# Mutating a minibinder against a Micromonospora DUF7662 protein

The starting design was a helical minibinder of 94 residues, modelled with its third and fourth helices against a DUF7662 domain-containing protein from Micromonospora. All structures and all shifts in binding described here came from computation, not experiment.

Target sequence: MSKYDALRDHLRRRASEVWYTLDEVSELVPGGLPPSAYRYEAWWANGDQTHPHSRAWGAAGFTAHPDLARRAVRFMPKPRTSR

Starting design: SKELYKKAEELLKEFKKKVKKASSKKEIEKAMKEFARKVVKLVKEELGIELSVDDVFDALYMRYFYEKGGNVEKLTQKDAENIIEEAVEMAKSQ

Modelled complex:
């Protein structure tokens, strides 16, 4: 079990694009976000199976788009599977 | 604490040795995961604190690739100490 399961479950209850401050996301995760999330845009990279946090929002159907200058992140729903 | 960080230095040396022999990013990532598992075990044994393997891995990964520019020689004992301290702080915040 990953501490990011709570973020995954939260995002699964969302149907559309949402944005949060990094502190708001930190409150959703037991133990909070690591300092890396505030320092490196690369921490928020999508599609990388190496990182449990990326796996969490990806499994919820979202991509993450940080704006670290504003201490914020936007989660956007992935396109549905092509028909 | 001195004994903990002395043992952490040994783990960092093992990690560096594996990275110098690695021929792919996947091999480096595997070495990072092994480092993280060993640090979690070490801290549990020395302090009784259950760290997250993912937190230790993440802290090493971001430092190595994005702070140190993929140059293993720039990783220091202070980096290993900071990685542990950050993970301990996150474990205490739960």
């Amino acid at each position: 079990m990953s501490k990011y399961d709570a973020l995954r479950d939260h995002l699964r209850r969302r149907a559309s694009e949402v944005w949060y401050t990094l502190d708001e996301v930190s409150e959703l995760v037991p133990g909070g976000l690591p300092p890396s999330a505030y320092r490196y845009e690369a921490w928020w990279a999508n599609g990388d199976q190496t990182h449990p946090h990326s796996r969490a929002w990806g499994a919820a159907g979202f991509t993450a788009h940080p704006d670290l200058a504003r201490r914020a992140v936007r989660f956007m729903p992935k396109p549905r599977t092509s028909r | 604490s001195k004994e903990l960080y002395k043992k952490a230095e040994e783990l960092l040396k093992e990690f560096k040795k594996k990275v110098k022999k690695a021929s792919s990013k996947k091999e480096i990532e595997k070495a990072m995961k092994e480092f993280a598992r060993k640090v979690v075990k070490l801290v549990k044994e020395e302090l009784g604190i259950e760290l997250s393997v993912d937190d230790v891995f993440d802290a090493l990964y971001m430092r190595y690739f994005y702070e140190k520019g993929g140059n293993v020689e720039k990783l220091t004992q202070k980096d290993a100490e900071n990685i542990i301290e950050e993970a301990v702080e996150m474990a205490k915040s739960q």

Helix 3 supplied most of the interface. Its Asp55 formed a salt bridge with target Lys3, Asp58 hydrogen-bonded to target Ser36 and Trp43, and Tyr61 lay against target Thr50 and His51. Next along, Met62 nestled among target Ser36, Tyr40 and Trp43. On helix 4, Glu86 paired with target Arg39, and Met90 rested on target Pro34. Each round mutated the current lead, the best design up to that point, and was judged against it.

## The middle of helix 3

Round 1 introduced D55A/M62A, and the variant ranked far lower than the start. Alanine could neither pair with target Lys3 nor fill methionine's place beside target Tyr40 and Trp43. No reliable binding arrangement emerged, and either loss could have been responsible.

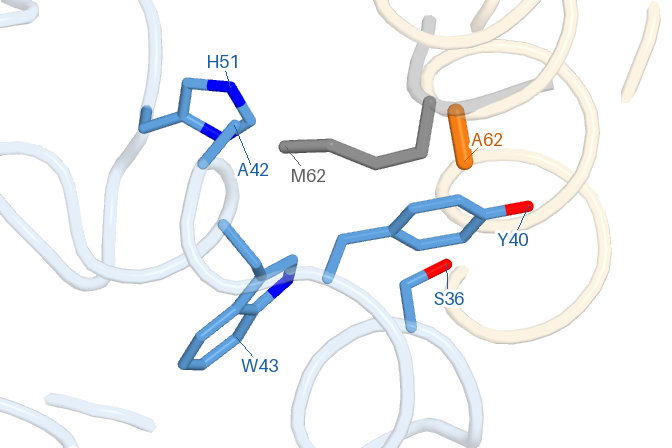
M62A near target Tyr40 and Trp43, with the old side chain gray, the new one orange and target residues blue. Here and below, any dashes link polar atoms that lie close in one sampled model; only those that persist from model to model count as bonds in the text.

In round 2, D58T/Y61Q/M62W also ranked far lower. It altered the binder's partners for target Ser36, Trp43 and His51 all at once, leaving the complex uncertain. Rigid tryptophan may have fitted poorly where flexible methionine had sat, although its effect was not isolated.

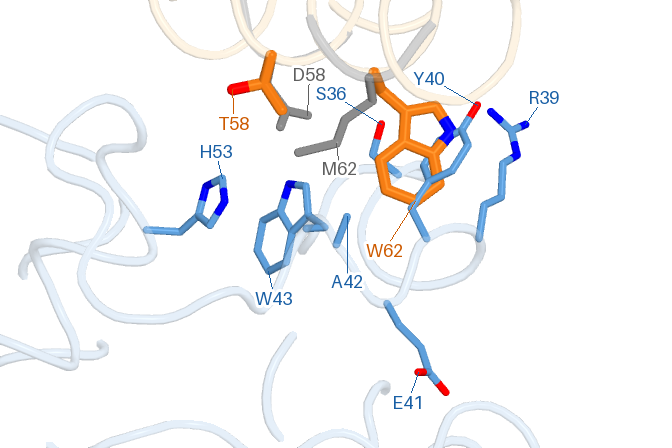
M62W and D58T near target Ser36, Tyr40 and Trp43, with the variant overlaid on the earlier pose.

L11F/M62D/R63A, in round 3, fell far below the start. Binder Leu11, on helix 1, had no consistent target contact, and removing binder Arg63 might have eased repulsion from target Arg39. However, Asp62 put a charge where the binder had met aromatic rings, a plausible reason that no dependable pose was found.

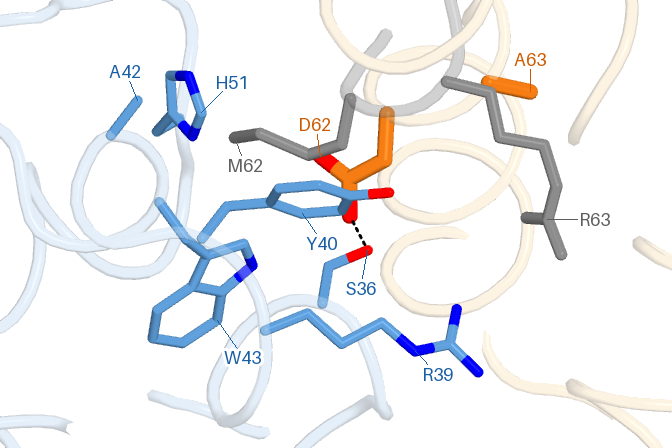
M62D and R63A beside target Arg39, Tyr40 and Trp43.

Round 4 combined Y61N/M90P and ranked much lower. Asparagine lacked the ring that had covered target Thr50 and His51, while proline, which cannot donate a backbone hydrogen bond, may have distorted helix 4 near target Pro34. The binder's placement was too uncertain to check either idea.

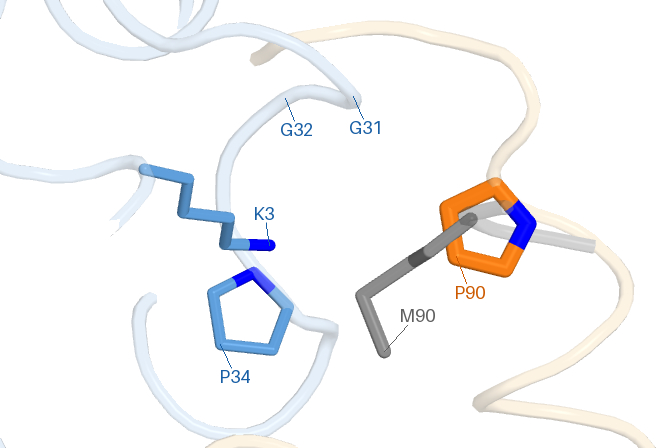
M90P near target Gly32 and Pro34, with the variant superimposed on the earlier pose.

Y61E stood alone in round 5, and the ranking dropped steeply. The variant had no trustworthy pose. Besides giving up aromatic packing, it added a negative charge near target Asp48 and one helical turn from the binder's own Asp58, so crowding of acidic groups may have contributed.

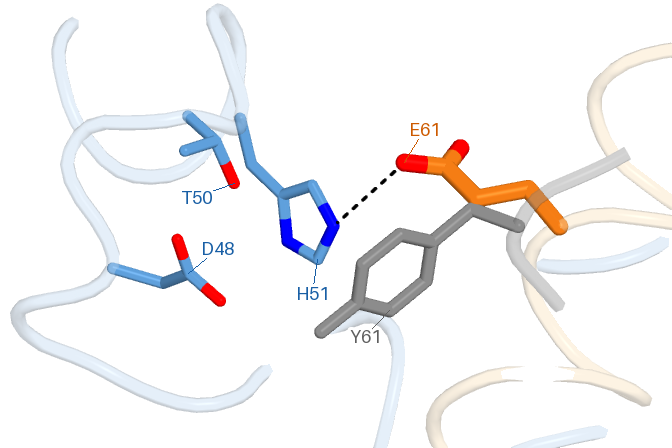
Y61E with target Asp48, Thr50 and His51.

With D55Y/Y61S, round 6 likewise ranked far lower. Tyr55 could not reproduce the salt bridge to target Lys3, and Ser61 offered little surface to target Thr50 and His51. Both losses could have played a part in the poorly defined complex.

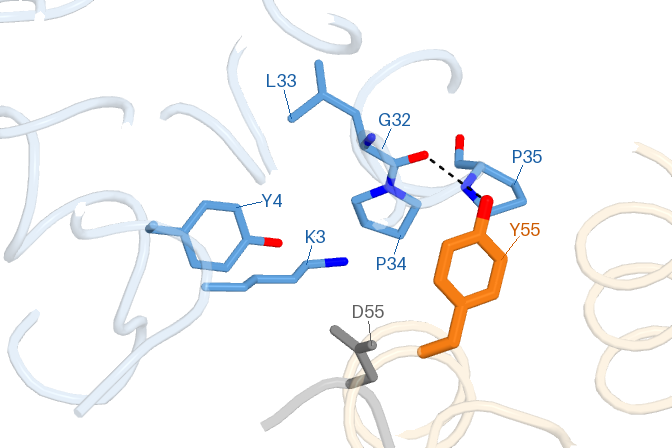
D55Y near target Lys3, Tyr4 and Pro34.

## Around target Lys3 and Arg39

Round 7 made the single mutation S52D, which ranked higher and became the current lead. Binder Ser52, in the loop before helix 3, had made no lasting target contact, whereas aspartate just reached target Lys3. Opposite charges attract without tight packing, which may explain a gain from such a light touch.

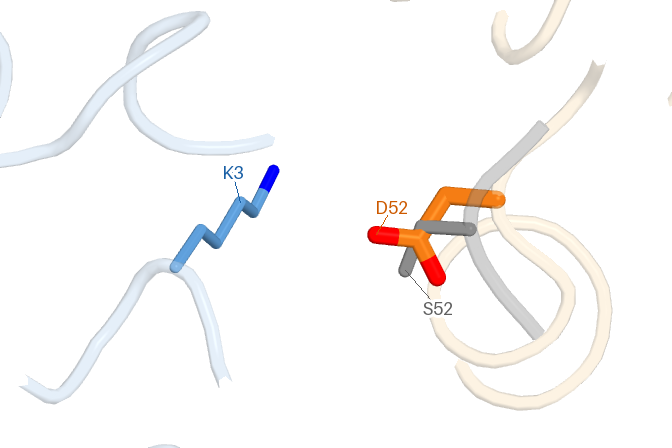
S52D beside target Lys3.

In round 8, D52L/E86K ranked far below the new lead. Leucine removed the negative charge near target Lys3, and lysine reversed the charge that had paired with target Arg39. No clear pose remained, consistent with these basic target residues preferring acidic partners.

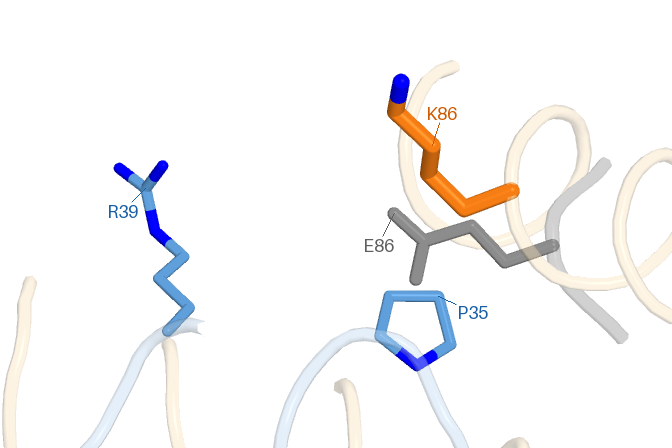
E86K near target Pro35 and Arg39.

## Helix 3 against target Trp43 and His51

Round 9 brought D58T/Y61E, and the pair ranked higher, joining Asp52 in the current lead. Thr58 gave up aspartate's hydrogen bonds and only brushed target Ser36, Trp43, His51 and His53. Glu61 lay against target His51 and hydrogen-bonded to it, despite the nearby target Asp48. Elsewhere, binder Asp55 gained a hydrogen bond to target Tyr4 and contact with target Pro34, binder Asp52 settled against target Lys3, and binder Met62 lost touch with target Ser36.

Y61E had been very costly alone, so its value depended on context. Removing the charge at 58 may have made room for one at 61, though Asp52 had also been absent in round 5.

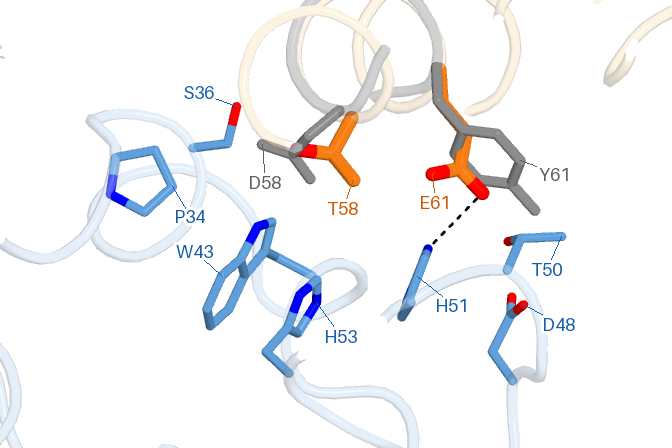
D58T and Y61E among target Ser36, Trp43, Asp48 and His51.

E61Y/M62D sent round 10 far down the ranking. The mutations removed the glutamate that bonded to target His51 and the methionine that now rested on target Tyr40, Ala42 and Trp43. The pose was unresolved, but burying aspartate against that largely nonpolar patch would probably have been costly.

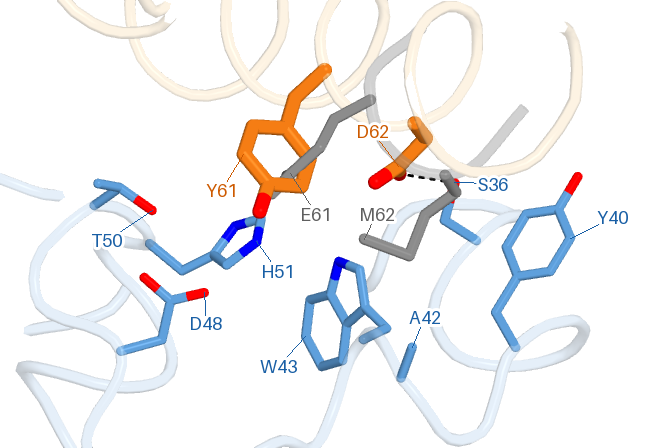
M62D and E61Y near target Tyr40, Trp43 and His51.

Round 11 tried D54Y/D55Y/Y66L, which ranked far lower. In the lead, binder Asp54 met target Pro52, binder Tyr66 met target Ala42, and binder Asp55 engaged target Lys3, Tyr4 and Pro34. Losing Asp55 was a natural suspect, but without a credible pose the mutations could not be told apart.

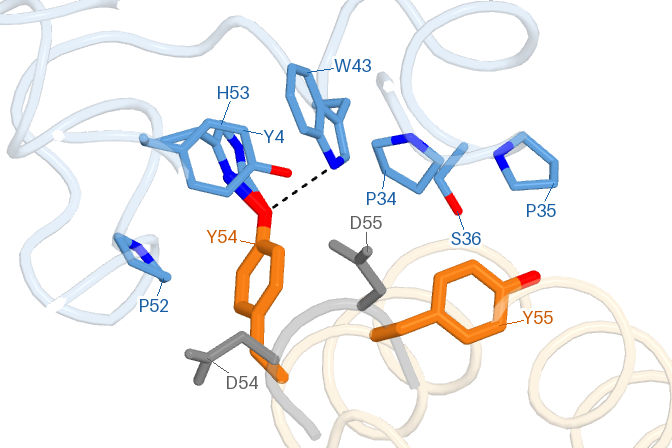
D55Y and D54Y near target Tyr4, Pro34 and Pro52.

## The flanking helices and the central patch

In round 12, K33R/E85R/M90T ranked higher, and all three mutations were carried forward. Arg33 on helix 2 grazed target Thr50, while position 85 on helix 4 still had no regular target partner. Binder Met90 had packed against target Leu33 and Pro34, whereas the smaller threonine only skimmed target Gly31, Leu33 and Pro35. These contacts did not explain the gain.

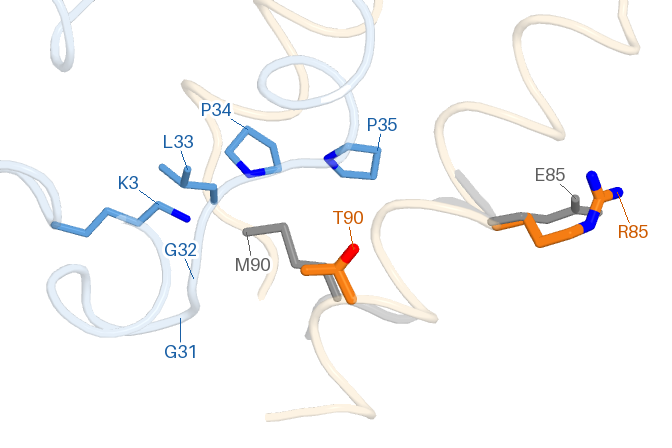
M90T and E85R with the target stretch from Gly31 to Pro35.

A59G/E61D/E67A followed in round 13 and ranked much lower. Glycine, replacing an alanine at the edge of target Ser36, may have loosened helix 3. Asp61 had a shorter reach toward target His51, and Ala67 could not keep glutamate's hydrogen bond to target Tyr40. No firm placement was available to separate these possibilities.

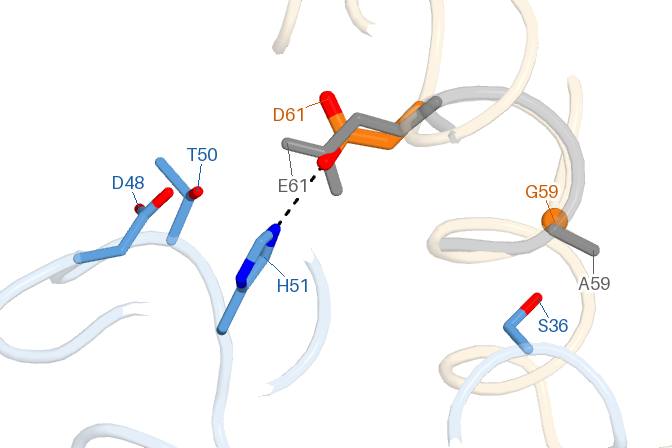
E61D and A59G near target Ser36, Asp48 and His51.

Round 14, M62D/T90A, landed far below the current lead, with no convincing pose. Binder Thr90 had touched the target only lightly, so the likelier cause was again the exchange of methionine for a short, charged side chain against target Tyr40, Ala42 and Trp43.

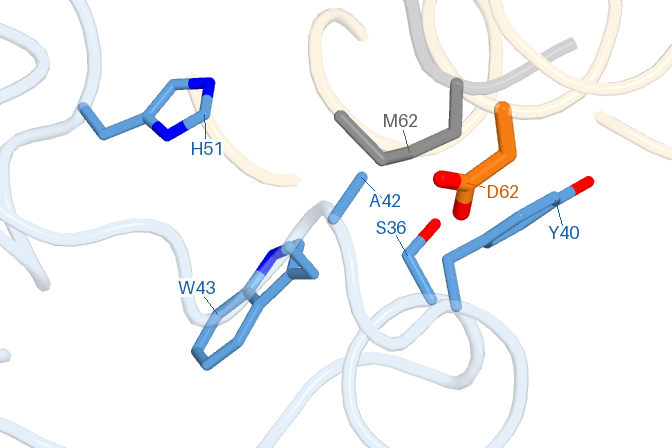
M62D near target Tyr40, Ala42 and Trp43, with the variant placed on the earlier pose.

The ranking also fell sharply for M62W/Q94L in round 15. The binder's terminal Gln94 had rested on target Gly31, so its replacement may have mattered. Still, both variants carrying Trp62 lacked a settled pose, suggesting that the patch around target Trp43 required a suitable shape as well as hydrophobicity.

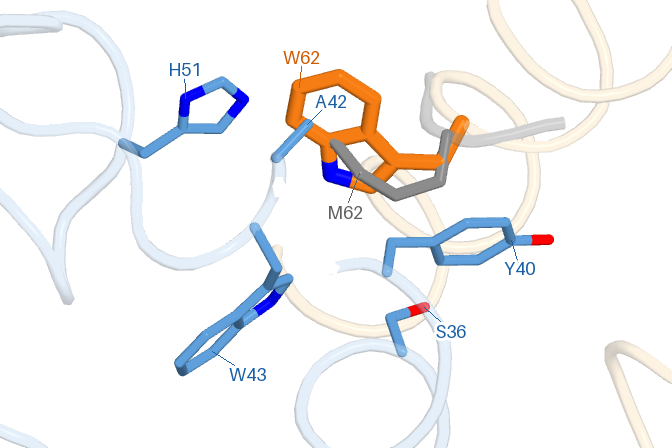
M62W beside target Tyr40, Ala42 and Trp43.

Round 16 applied T58D/R85K/T90M and ranked far lower. Asp58 recovered its hydrogen bonds to target Ser36 and Trp43, Met90 lay along target Gly32 to Pro35, and Lys85 found no steady partner. Meanwhile, binder Asp55 lost its hold on target Tyr4 and Pro34. As in round 5, the binder carried both Asp58 and Glu61, and their mutual repulsion may have outweighed the restored contacts.

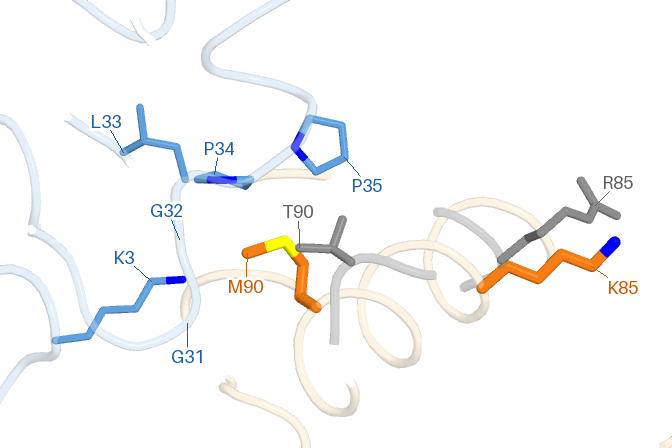
T90M and R85K with target Gly32, Leu33, Pro34 and Pro35.

## Position 61 and the binder's other acidic residues

E61Y/E67F/E86K ranked far lower in round 17. The glutamates had engaged target His51, Tyr40 and Arg39, respectively, and without them the binder was modelled in a different pose. Tyr61 met target Arg70, Phe67 lay against target Glu17 and Trp19, and Lys86 bonded to target Glu24 and the backbone of target Trp19. These new contacts apparently did not compensate for the old ones.

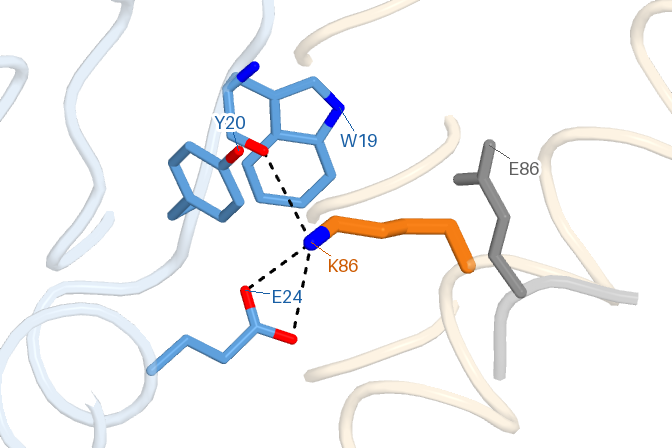
E86K near target Trp19, Tyr20 and Glu24, with the earlier binder overlaid on the variant's pose.

In round 18, D52S/T58S/E61Y ranked lower. Ser52 stayed in faint contact with target Lys3, Ser58 hydrogen-bonded to target His51, and Tyr61 returned to target Thr50 and His51. The serine's new bond seemingly did not make up for the loss of Asp52 and Glu61.

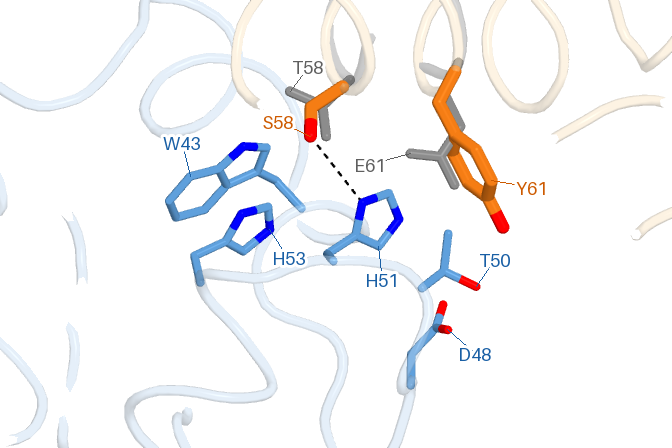
E61Y and T58S near target Trp43, Thr50 and His51.

Round 19 tested D52S/E61Y, which ranked far lower than the current lead. Ser52 again grazed target Lys3, and Tyr61 covered target Thr50 and His51. Binder Phe57 and Thr58 gained packing against that histidine, with Thr58 also bonding to it, so added contacts were a poor guide. Only position 58 differed from round 18, suggesting that serine suited this background better than threonine.

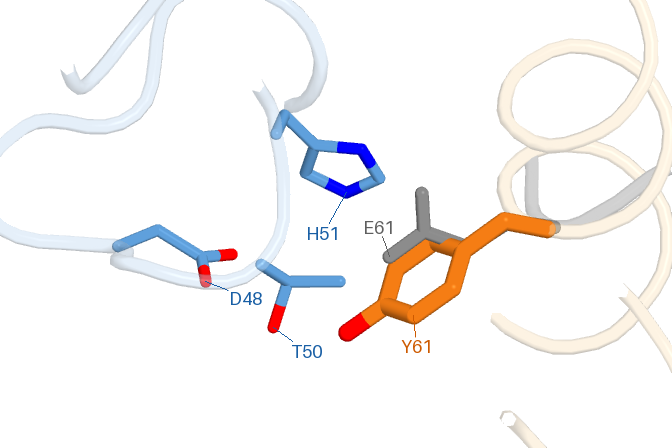
E61Y with target Asp48, Thr50 and His51.

## The interface as a whole

The best design was the lead from round 12, carrying K33R/S52D/D58T/Y61E/E85R/M90T. It ranked far higher than the start, and its interface was predicted with confidence.

Final design: SKELYKKAEELLKEFKKKVKKASSKKEIEKAMREFARKVVKLVKEELGIELDVDDVFTALEMRYFYEKGGNVEKLTQKDAENIIREAVETAKSQ

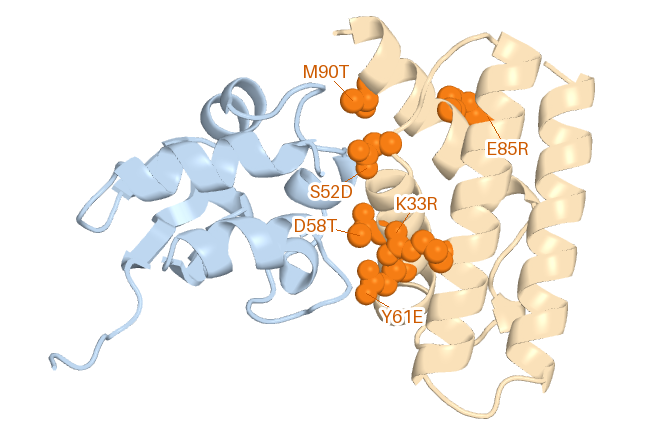
The final complex, with the target pale blue, the binder pale orange and side chains that differ from the start as orange spheres.

The predictions favored a flexible, nonpolar methionine at binder position 62 against target Tyr40, Ala42 and Trp43, surrounded by well-placed acidic groups. These were Asp55 for target Lys3 and Tyr4, Glu61 for target His51, Glu67 for target Tyr40 and Glu86 for target Arg39. Asp52, near target Lys3, was the only improvement to the lead shown in isolation. Binder Asp54, Phe57 and Tyr66 added packing against target Pro52, Thr50 and Ala42, respectively.

Glu61 was favored alongside a small, neutral threonine at 58, and disfavored alongside aspartate. The predictions also went against variants with alanine, aspartate or tryptophan at 62, without aspartate at 55, or with lysine at 86, although those mutations always came with others. For predicted binding, this target was best served by nonpolar packing at its aromatic patch and acidic partners for its basic residues, without negative charges at both 58 and 61.